The target is a DUF2489 domain-containing protein from Micrococcales, possibly one domain of a larger chain. Its site is an almost entirely helical surface of both nonpolar and polar side chains.

Target sequence: MDIETIRLSLGAFLTSPGAGVLGLIGAALLTYVGVDKRLRAERRLALDARAATRAQDSENDARERWQLLFTFLWDNQEDLGATSVLHGLGVLRELATTSQQLGMLEVLTLAVLEDAEEELAR

Starting sequence of the 72-residue minibinder: SYKEIILRGVESFREPAKESPISEEDRKTVLAFLDEIEEAAKKGNEKDMKAIIKFMRKNMKPVMRILFGPNQ

The two are predicted to dock like this:
Amino acid sequence: MDIETIRLSLGAFLTSPGAGVLGLIGAALLTYVGVDKRLRAERRLALDARAATRAQDSENDARERWQLLFTFLWDNQEDLGATSVLHGLGVLRELATTSQQLGMLEVLTLAVLEDAEEELAR
Amino acid sequence: SYKEIILRGVESFREPAKESPISEEDRKTVLAFLDEIEEAAKKGNEKDMKAIIKFMRKNMKPVMRILFGPNQ
Repeated sequence: MDIETIRLSLGAFLTSPGAGVLGLIGAALLTYVGVDKRLRAERRLALDARAATRAQDSENDARERWQLLFTFLWDNQEDLGATSVLHGLGVLRELATTSQQLGMLEVLTLAVLEDAEEELAR
Repeated sequence: SYKEIILRGVESFREPAKESPISEEDRKTVLAFLDEIEEAAKKGNEKDMKAIIKFMRKNMKPVMRILFGPNQ
């Protein structure tokens, strides 16, 4: 009935071979970096005349990347598995800058934990 | 608590639902969906919270597509 059941389920899942866990964290970081690098590269062509605009564009780009990563996790949660999704959500939590981002993360995180608990109870 | 997480989540999704450039029909549908979740969360016990979370996980993908999708 309590949070202990969730912890036991998560603990059992996390003791699986960690290659998938490290891969998800790496993939999430590489996806974040790759999207950021691509966006910066595309903007390099409009260089220098926009130095002040570049600072504002960087903030907007970070928000867009966050939303892309969040949507990616939600769309692919079944293919990635609970451990991978939870680590990706942890990365997004560290990158979050608004209360709306945190609120959305809390819902998906809880949903993934509950689904993982249900699966292990079988 | 689960109830608090669900209610904060509903509010977090409601803000984009009000402001996204989506059709009024889609806006009404998403807001009504969020209102139903909120009411269920306010009335329910802990077992209901788990059911609501499972329901949200399965049914929020279309909502996410409406709110954050590229089709504008």

All structures and binding outcomes here come from computation, and none is measured in an experiment. Each mutant is made from, and compared with, the incumbent, the best design so far.

## Mutant 1

Y2K and F13A remove two aromatic rings from the binder's first helix. The starting design cannot be placed reliably on the target, so its contacts are unknown. Upon these changes, the complex is predicted to form less readily. The mutant's placement is also uncertain, so contacts offer no explanation.

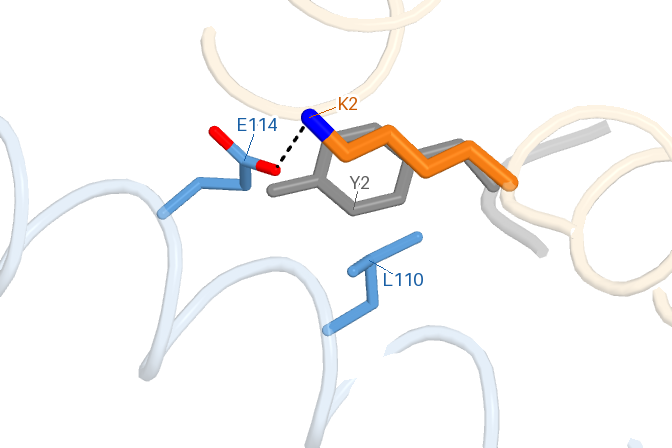
Y2K near target L110 and E114, with the old binder overlaid on the new pose; in close-ups, old side chains are gray, new ones orange and target residues blue. Throughout, dashed lines are the polar contacts of just the one model drawn; the text follows the consensus of the predictions, so the two can differ.

## Mutant 2

S12T adds a methyl group to a first-helix serine with no known partner. According to the prediction, this mutant binds worse than the incumbent. Its position remains unresolved, as does the cause.

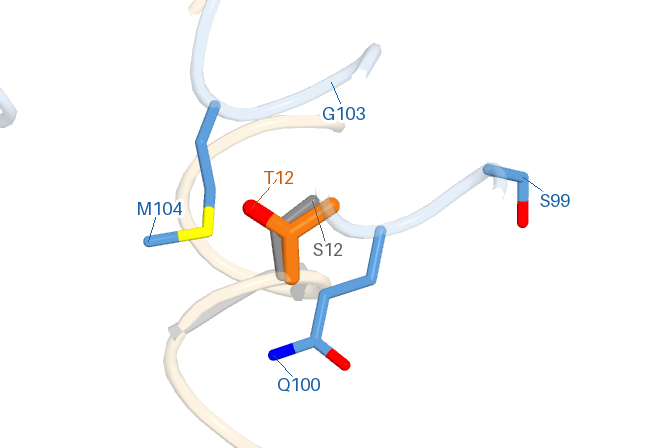
S12T near target S99, Q100, G103 and M104, with the old binder overlaid on the new pose.

## Mutant 3

I5Q makes a first-helix position polar, and K50E reverses a charge in the third helix. Neither old residue has established contacts. Should the binder carry both, its affinity is expected to fall. No dependable interface emerges to separate their effects.

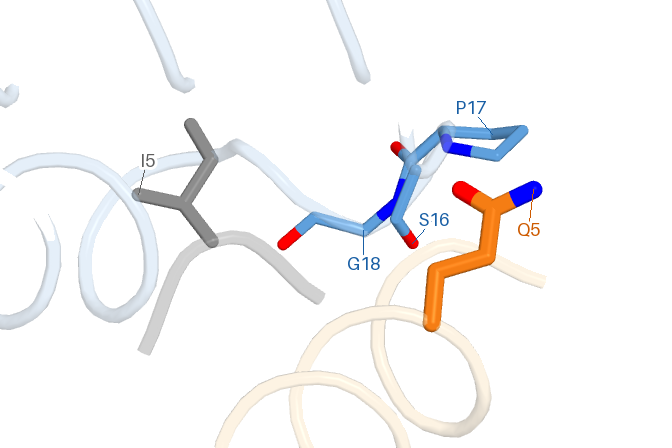
I5Q near target S16, P17 and G18, with the old binder overlaid on the new pose.

## Mutant 4

K50R and K61R replace two third-helix lysines, both without known partners. Against the target, this form is predicted to perform about on a par with the incumbent. R50 makes a salt bridge with target E114, and R61 with D75. These pairings bring no clear gain, and the starting design stays.

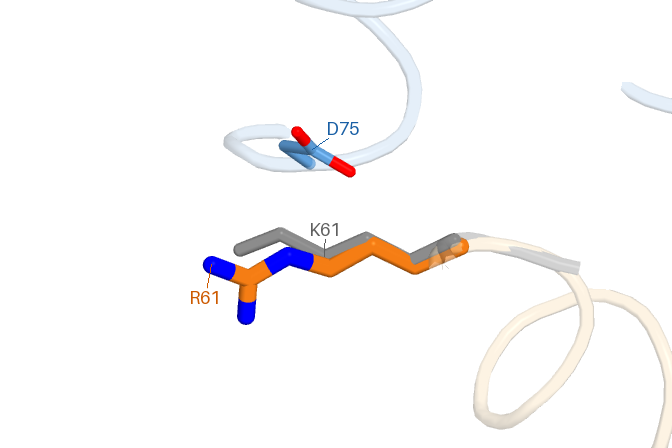
K61R near target D75, with the old binder overlaid on the new pose.

## Mutant 5

I5F, F13M, I53E and M60Y alter four nonpolar residues in the first and third helices, none with defined contacts. After these changes, the computed affinity is lower. The model settles on no binding arrangement, and no single change can be blamed.

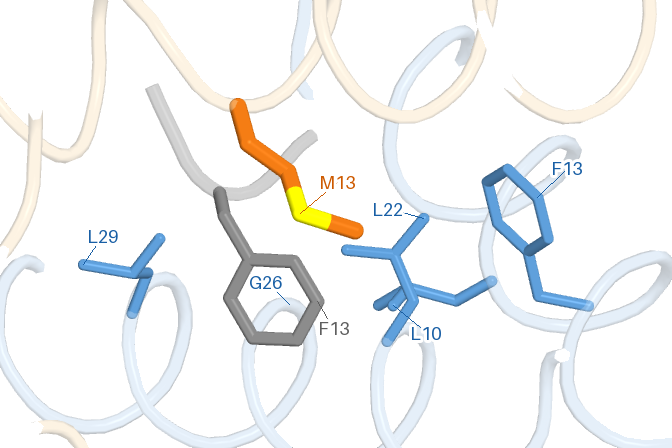
F13M near target L10, F13, L22, G26 and L29, with the old binder overlaid on the new pose.

## Mutant 6

I5A, S12F and E15W trim one side chain and add two rings in the first helix, while M56Q makes a third-helix position polar. The old contacts are again unknown. Upon these changes, the modelled complex forms less readily. Its geometry is too uncertain to suggest why.

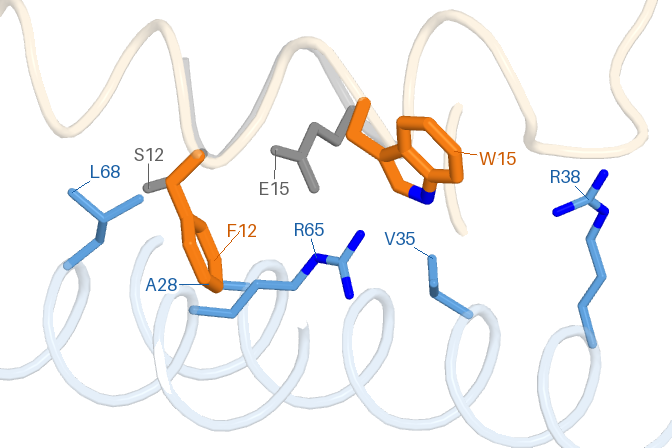
S12F and E15W near target A28, V35, R38, R65 and L68, with the old binder overlaid on the new pose.

## Mutant 7

Y2R adds a positive charge to the first helix, and I53L reshapes a nonpolar side chain in the third. Neither old residue has an assigned partner. According to the prediction, this mutant binds far better, and it becomes the incumbent.

R2 lies against target L110 and makes a salt bridge with E114, while L53 rests on L110 and A111. Together they plausibly anchor both helices to one nonpolar patch with an acidic edge, although their separate contributions are unknown.

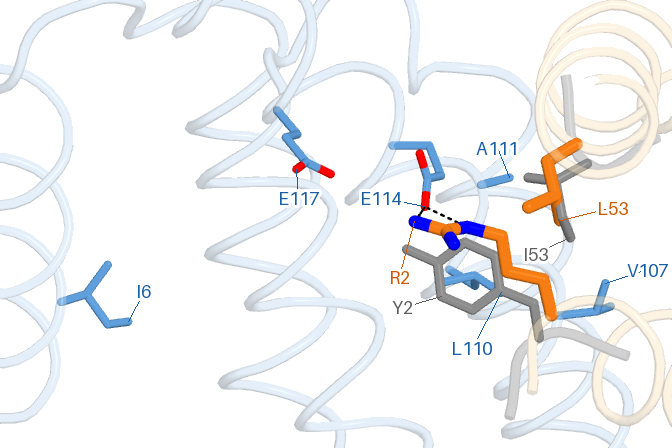
I53L and Y2R with target I6, V107, L110, A111, E114 and E117.

## Mutant 8

R8Y and R57Y replace two binder arginines. R8, in the first helix, makes a salt bridge with target E106. R57, in the third, bridges to D115, hydrogen-bonds to Q77 and touches W74, A111 and V112. Should the binder carry both tyrosines, its predicted affinity will fall.

Y8 touches target G103 and hydrogen-bonds to the S99 backbone, and Y57 keeps the arginine's neighbours without its polar bonds. Binder S12 and K54 also gain contacts, but these apparently cannot offset two lost salt bridges.

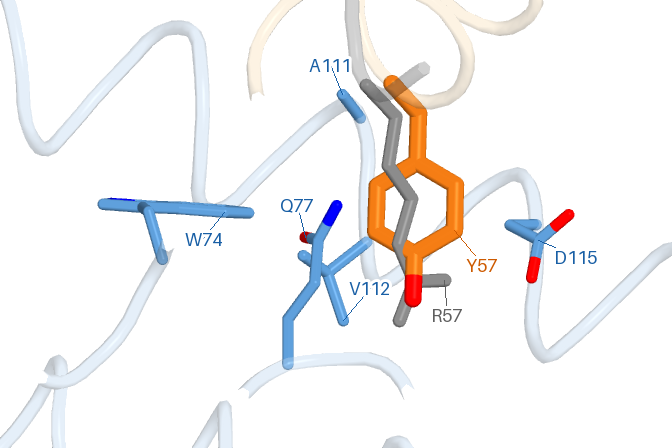
R57Y with target W74, Q77, A111, V112 and D115.

## Mutant 9

M64I changes a third-helix methionine that lies against target F70 and W74. This form is predicted to outperform the incumbent, and it takes over. The binder shifts, and I64 reaches T71 as well as both rings. A stiffer, branched side chain may fit this aromatic patch more snugly.

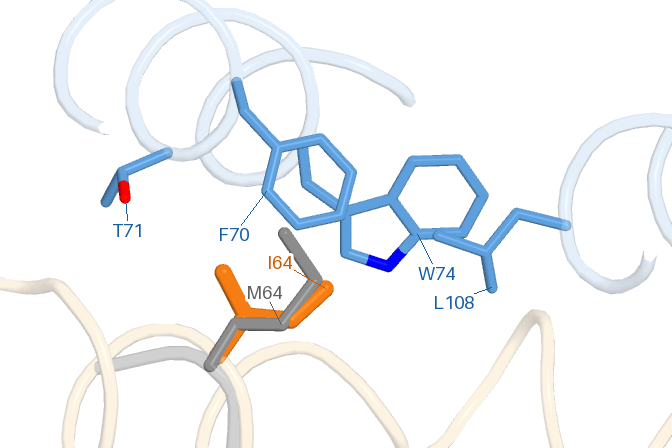
M64I with target F70, T71, W74 and L108.

## Mutant 10

K50D and M56L both lie in the third helix, where K50 grazes target E114 and M56 sits against V107. After these changes, the predicted affinity is lower.

D50 puts a negative charge beside target E114 and E118, and L56 only brushes V107. Binder L53 gains contact with E114, but E15 loses Q100 and R57 loses A111. Repulsion and looser packing could both contribute.

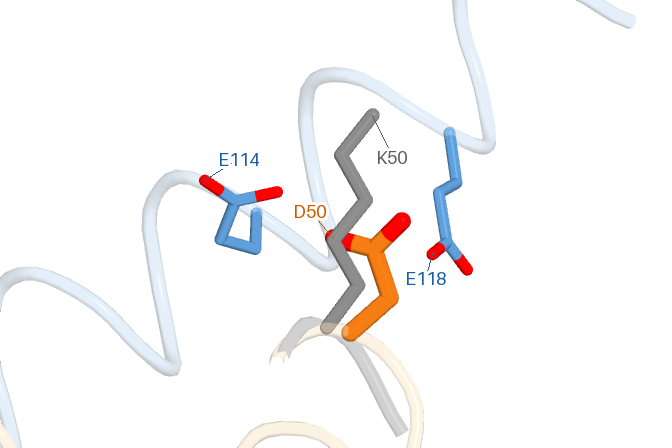
K50D near target E114 and E118, with the old binder overlaid on the new pose.

## Mutant 11

R57F and K61E alter two basic third-helix residues. R57 bonds with target Q77 and D115 and touches A111 and V112, while K61 rests on D75 and hydrogen-bonds to its backbone. Upon these changes, the complex is predicted to form far less readily.

The mutant can no longer be placed reliably. Phenylalanine cannot make arginine's polar bonds, and glutamate would face the acidic D75, so either may be responsible.

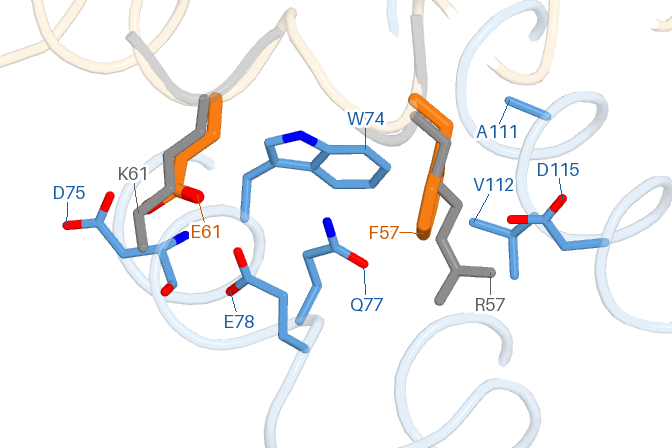
R57F and K61E near target W74, D75, Q77, E78, A111, V112 and D115, with the mutant overlaid on the earlier design's pose.

## Mutant 12

R2K, I5N, K50Y and G69L are made together. In the first helix, R2 touches target L110 and bridges to E114, and I5 covers E106, V107 and L110. K50 grazes E114, and the loop residue G69 grazes T71. According to the prediction, this mutant binds far worse.

No trustworthy arrangement remains. A polar asparagine against the target's valine and leucine is one plausible cause, but the changes cannot be separated.

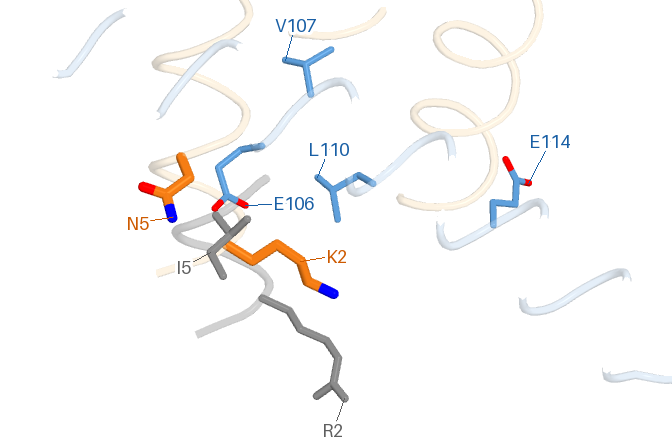
I5N and R2K with target E106, V107, L110 and E114.

## Mutant 13

I64V removes one carbon from the binder residue touching target F70, T71 and W74. Should the binder carry it, affinity is expected to drop.

V64 keeps all three neighbours, but binder R57 loses its backbone hydrogen bond to Q77, and R65 loses contact with D75. Since isoleucine surpasses both methionine and valine, this position seems to need branching together with sufficient bulk.

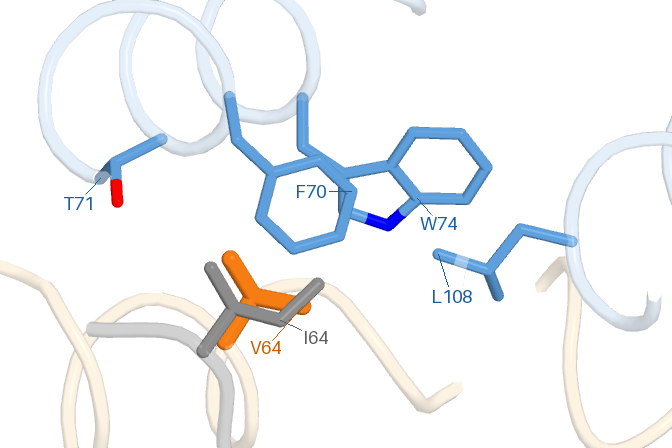
I64V with target F70, T71, W74 and L108.

## Mutant 14

I5V shortens the first-helix residue covering target E106, V107 and L110. Against the target, this form is predicted to perform about as well as the incumbent, which stays. The binder shifts and V5 keeps the same partners, suggesting that the extra carbon is dispensable here.

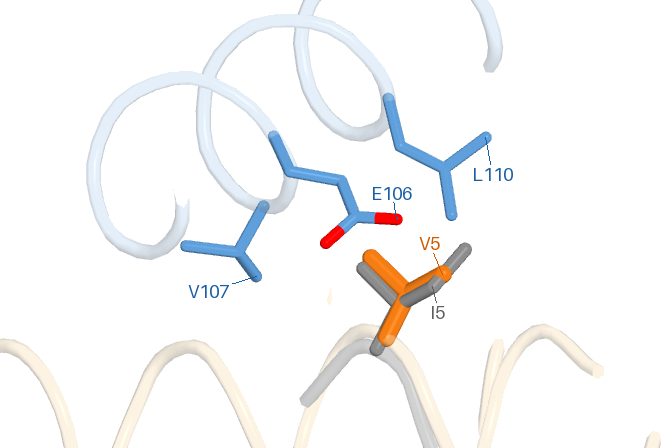
I5V with target E106, V107 and L110.

## Mutant 15

F13W enlarges the first-helix ring that sits against target F70, M104 and L108. After this change, the computed affinity is far lower.

The binder shifts, and W13 leaves F70 and L108, instead touching Q100, G103, M104 and V107 and hydrogen-bonding to the Q100 backbone. Binder R2, M60 and K61 gain contacts, while S12 and E15 lose some. Tryptophan is probably too large for the nonpolar space that phenylalanine fills.

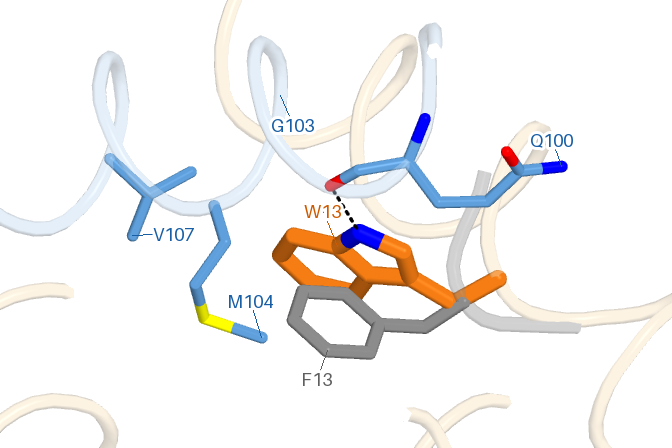
F13W near target Q100, G103, M104 and V107, with the old binder overlaid on the new pose.

## Mutant 16

I5V, S12N, R14I and P16A all lie in the first helix. I5 covers target E106, V107 and L110. S12 touches Q100, G103 and M104, with a backbone hydrogen bond to Q100. P16 also touches Q100, and R14 has no lasting partner. Upon these changes, the complex is predicted to form more readily, and all four are kept.

V5 retains its partners, N12 touches only Q100, A16 brushes Q100 and M104, and I14 makes no steady contact. As the binder shifts, its R2 lies against E114, I6 reaches V107, and E19 hydrogen-bonds to Q100 while E15 lets go. Removing proline may let the helix seat better. I5V alone is about neutral, and none of the other changes is isolated.

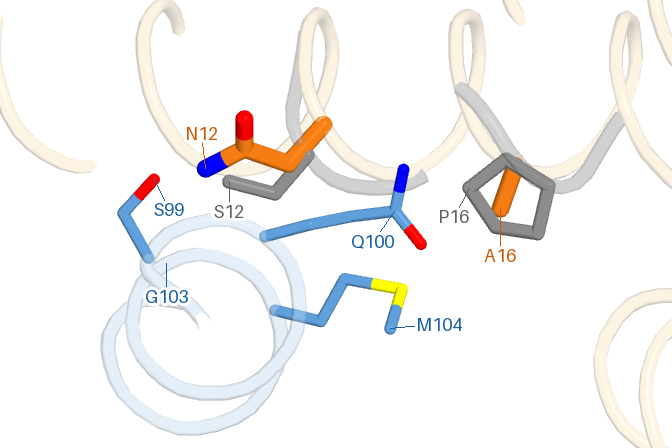
S12N and P16A near target S99, Q100, G103 and M104, with the old binder overlaid on the new pose.

## What the target favors

The best design is mutant 16, which carries Y2R, I5V, S12N, R14I, P16A, I53L and M64I. It is predicted to bind far better than the start, through a confidently modelled interface.

Final sequence: SRKEVILRGVENFIEAAKESPISEEDRKTVLAFLDEIEEAAKKGNEKDMKAILKFMRKNMKPVIRILFGPNQ

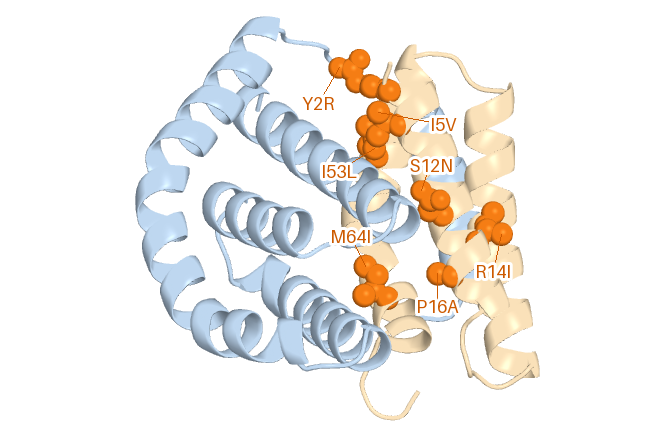
The final complex, with the target pale blue, the binder pale orange and side chains that differ from the start as orange spheres.

The predictions favor a nonpolar centre built from the binder's first and third helices. Phenylalanine at 13 meets target M104 and L108, and isoleucine at 64 meets F70, T71 and W74. Valine or isoleucine at 5 and leucine at 53 cover the V107, L110 and A111 patch, with binder I6, M56, M60 and F68 extending the nonpolar contact.

Around this centre, they favor basic residues facing the target's acids: binder R2 with E114, R8 with E106, K54 with E118, R57 with D115, and K61 and R65 with D75.

They disfavor tryptophan at binder position 13, and valine or methionine at 64. On the weaker evidence of combined changes, they also argue against aromatic replacements for R8 and R57, acidic residues at 50, 53 and 61, and polar residues at 5.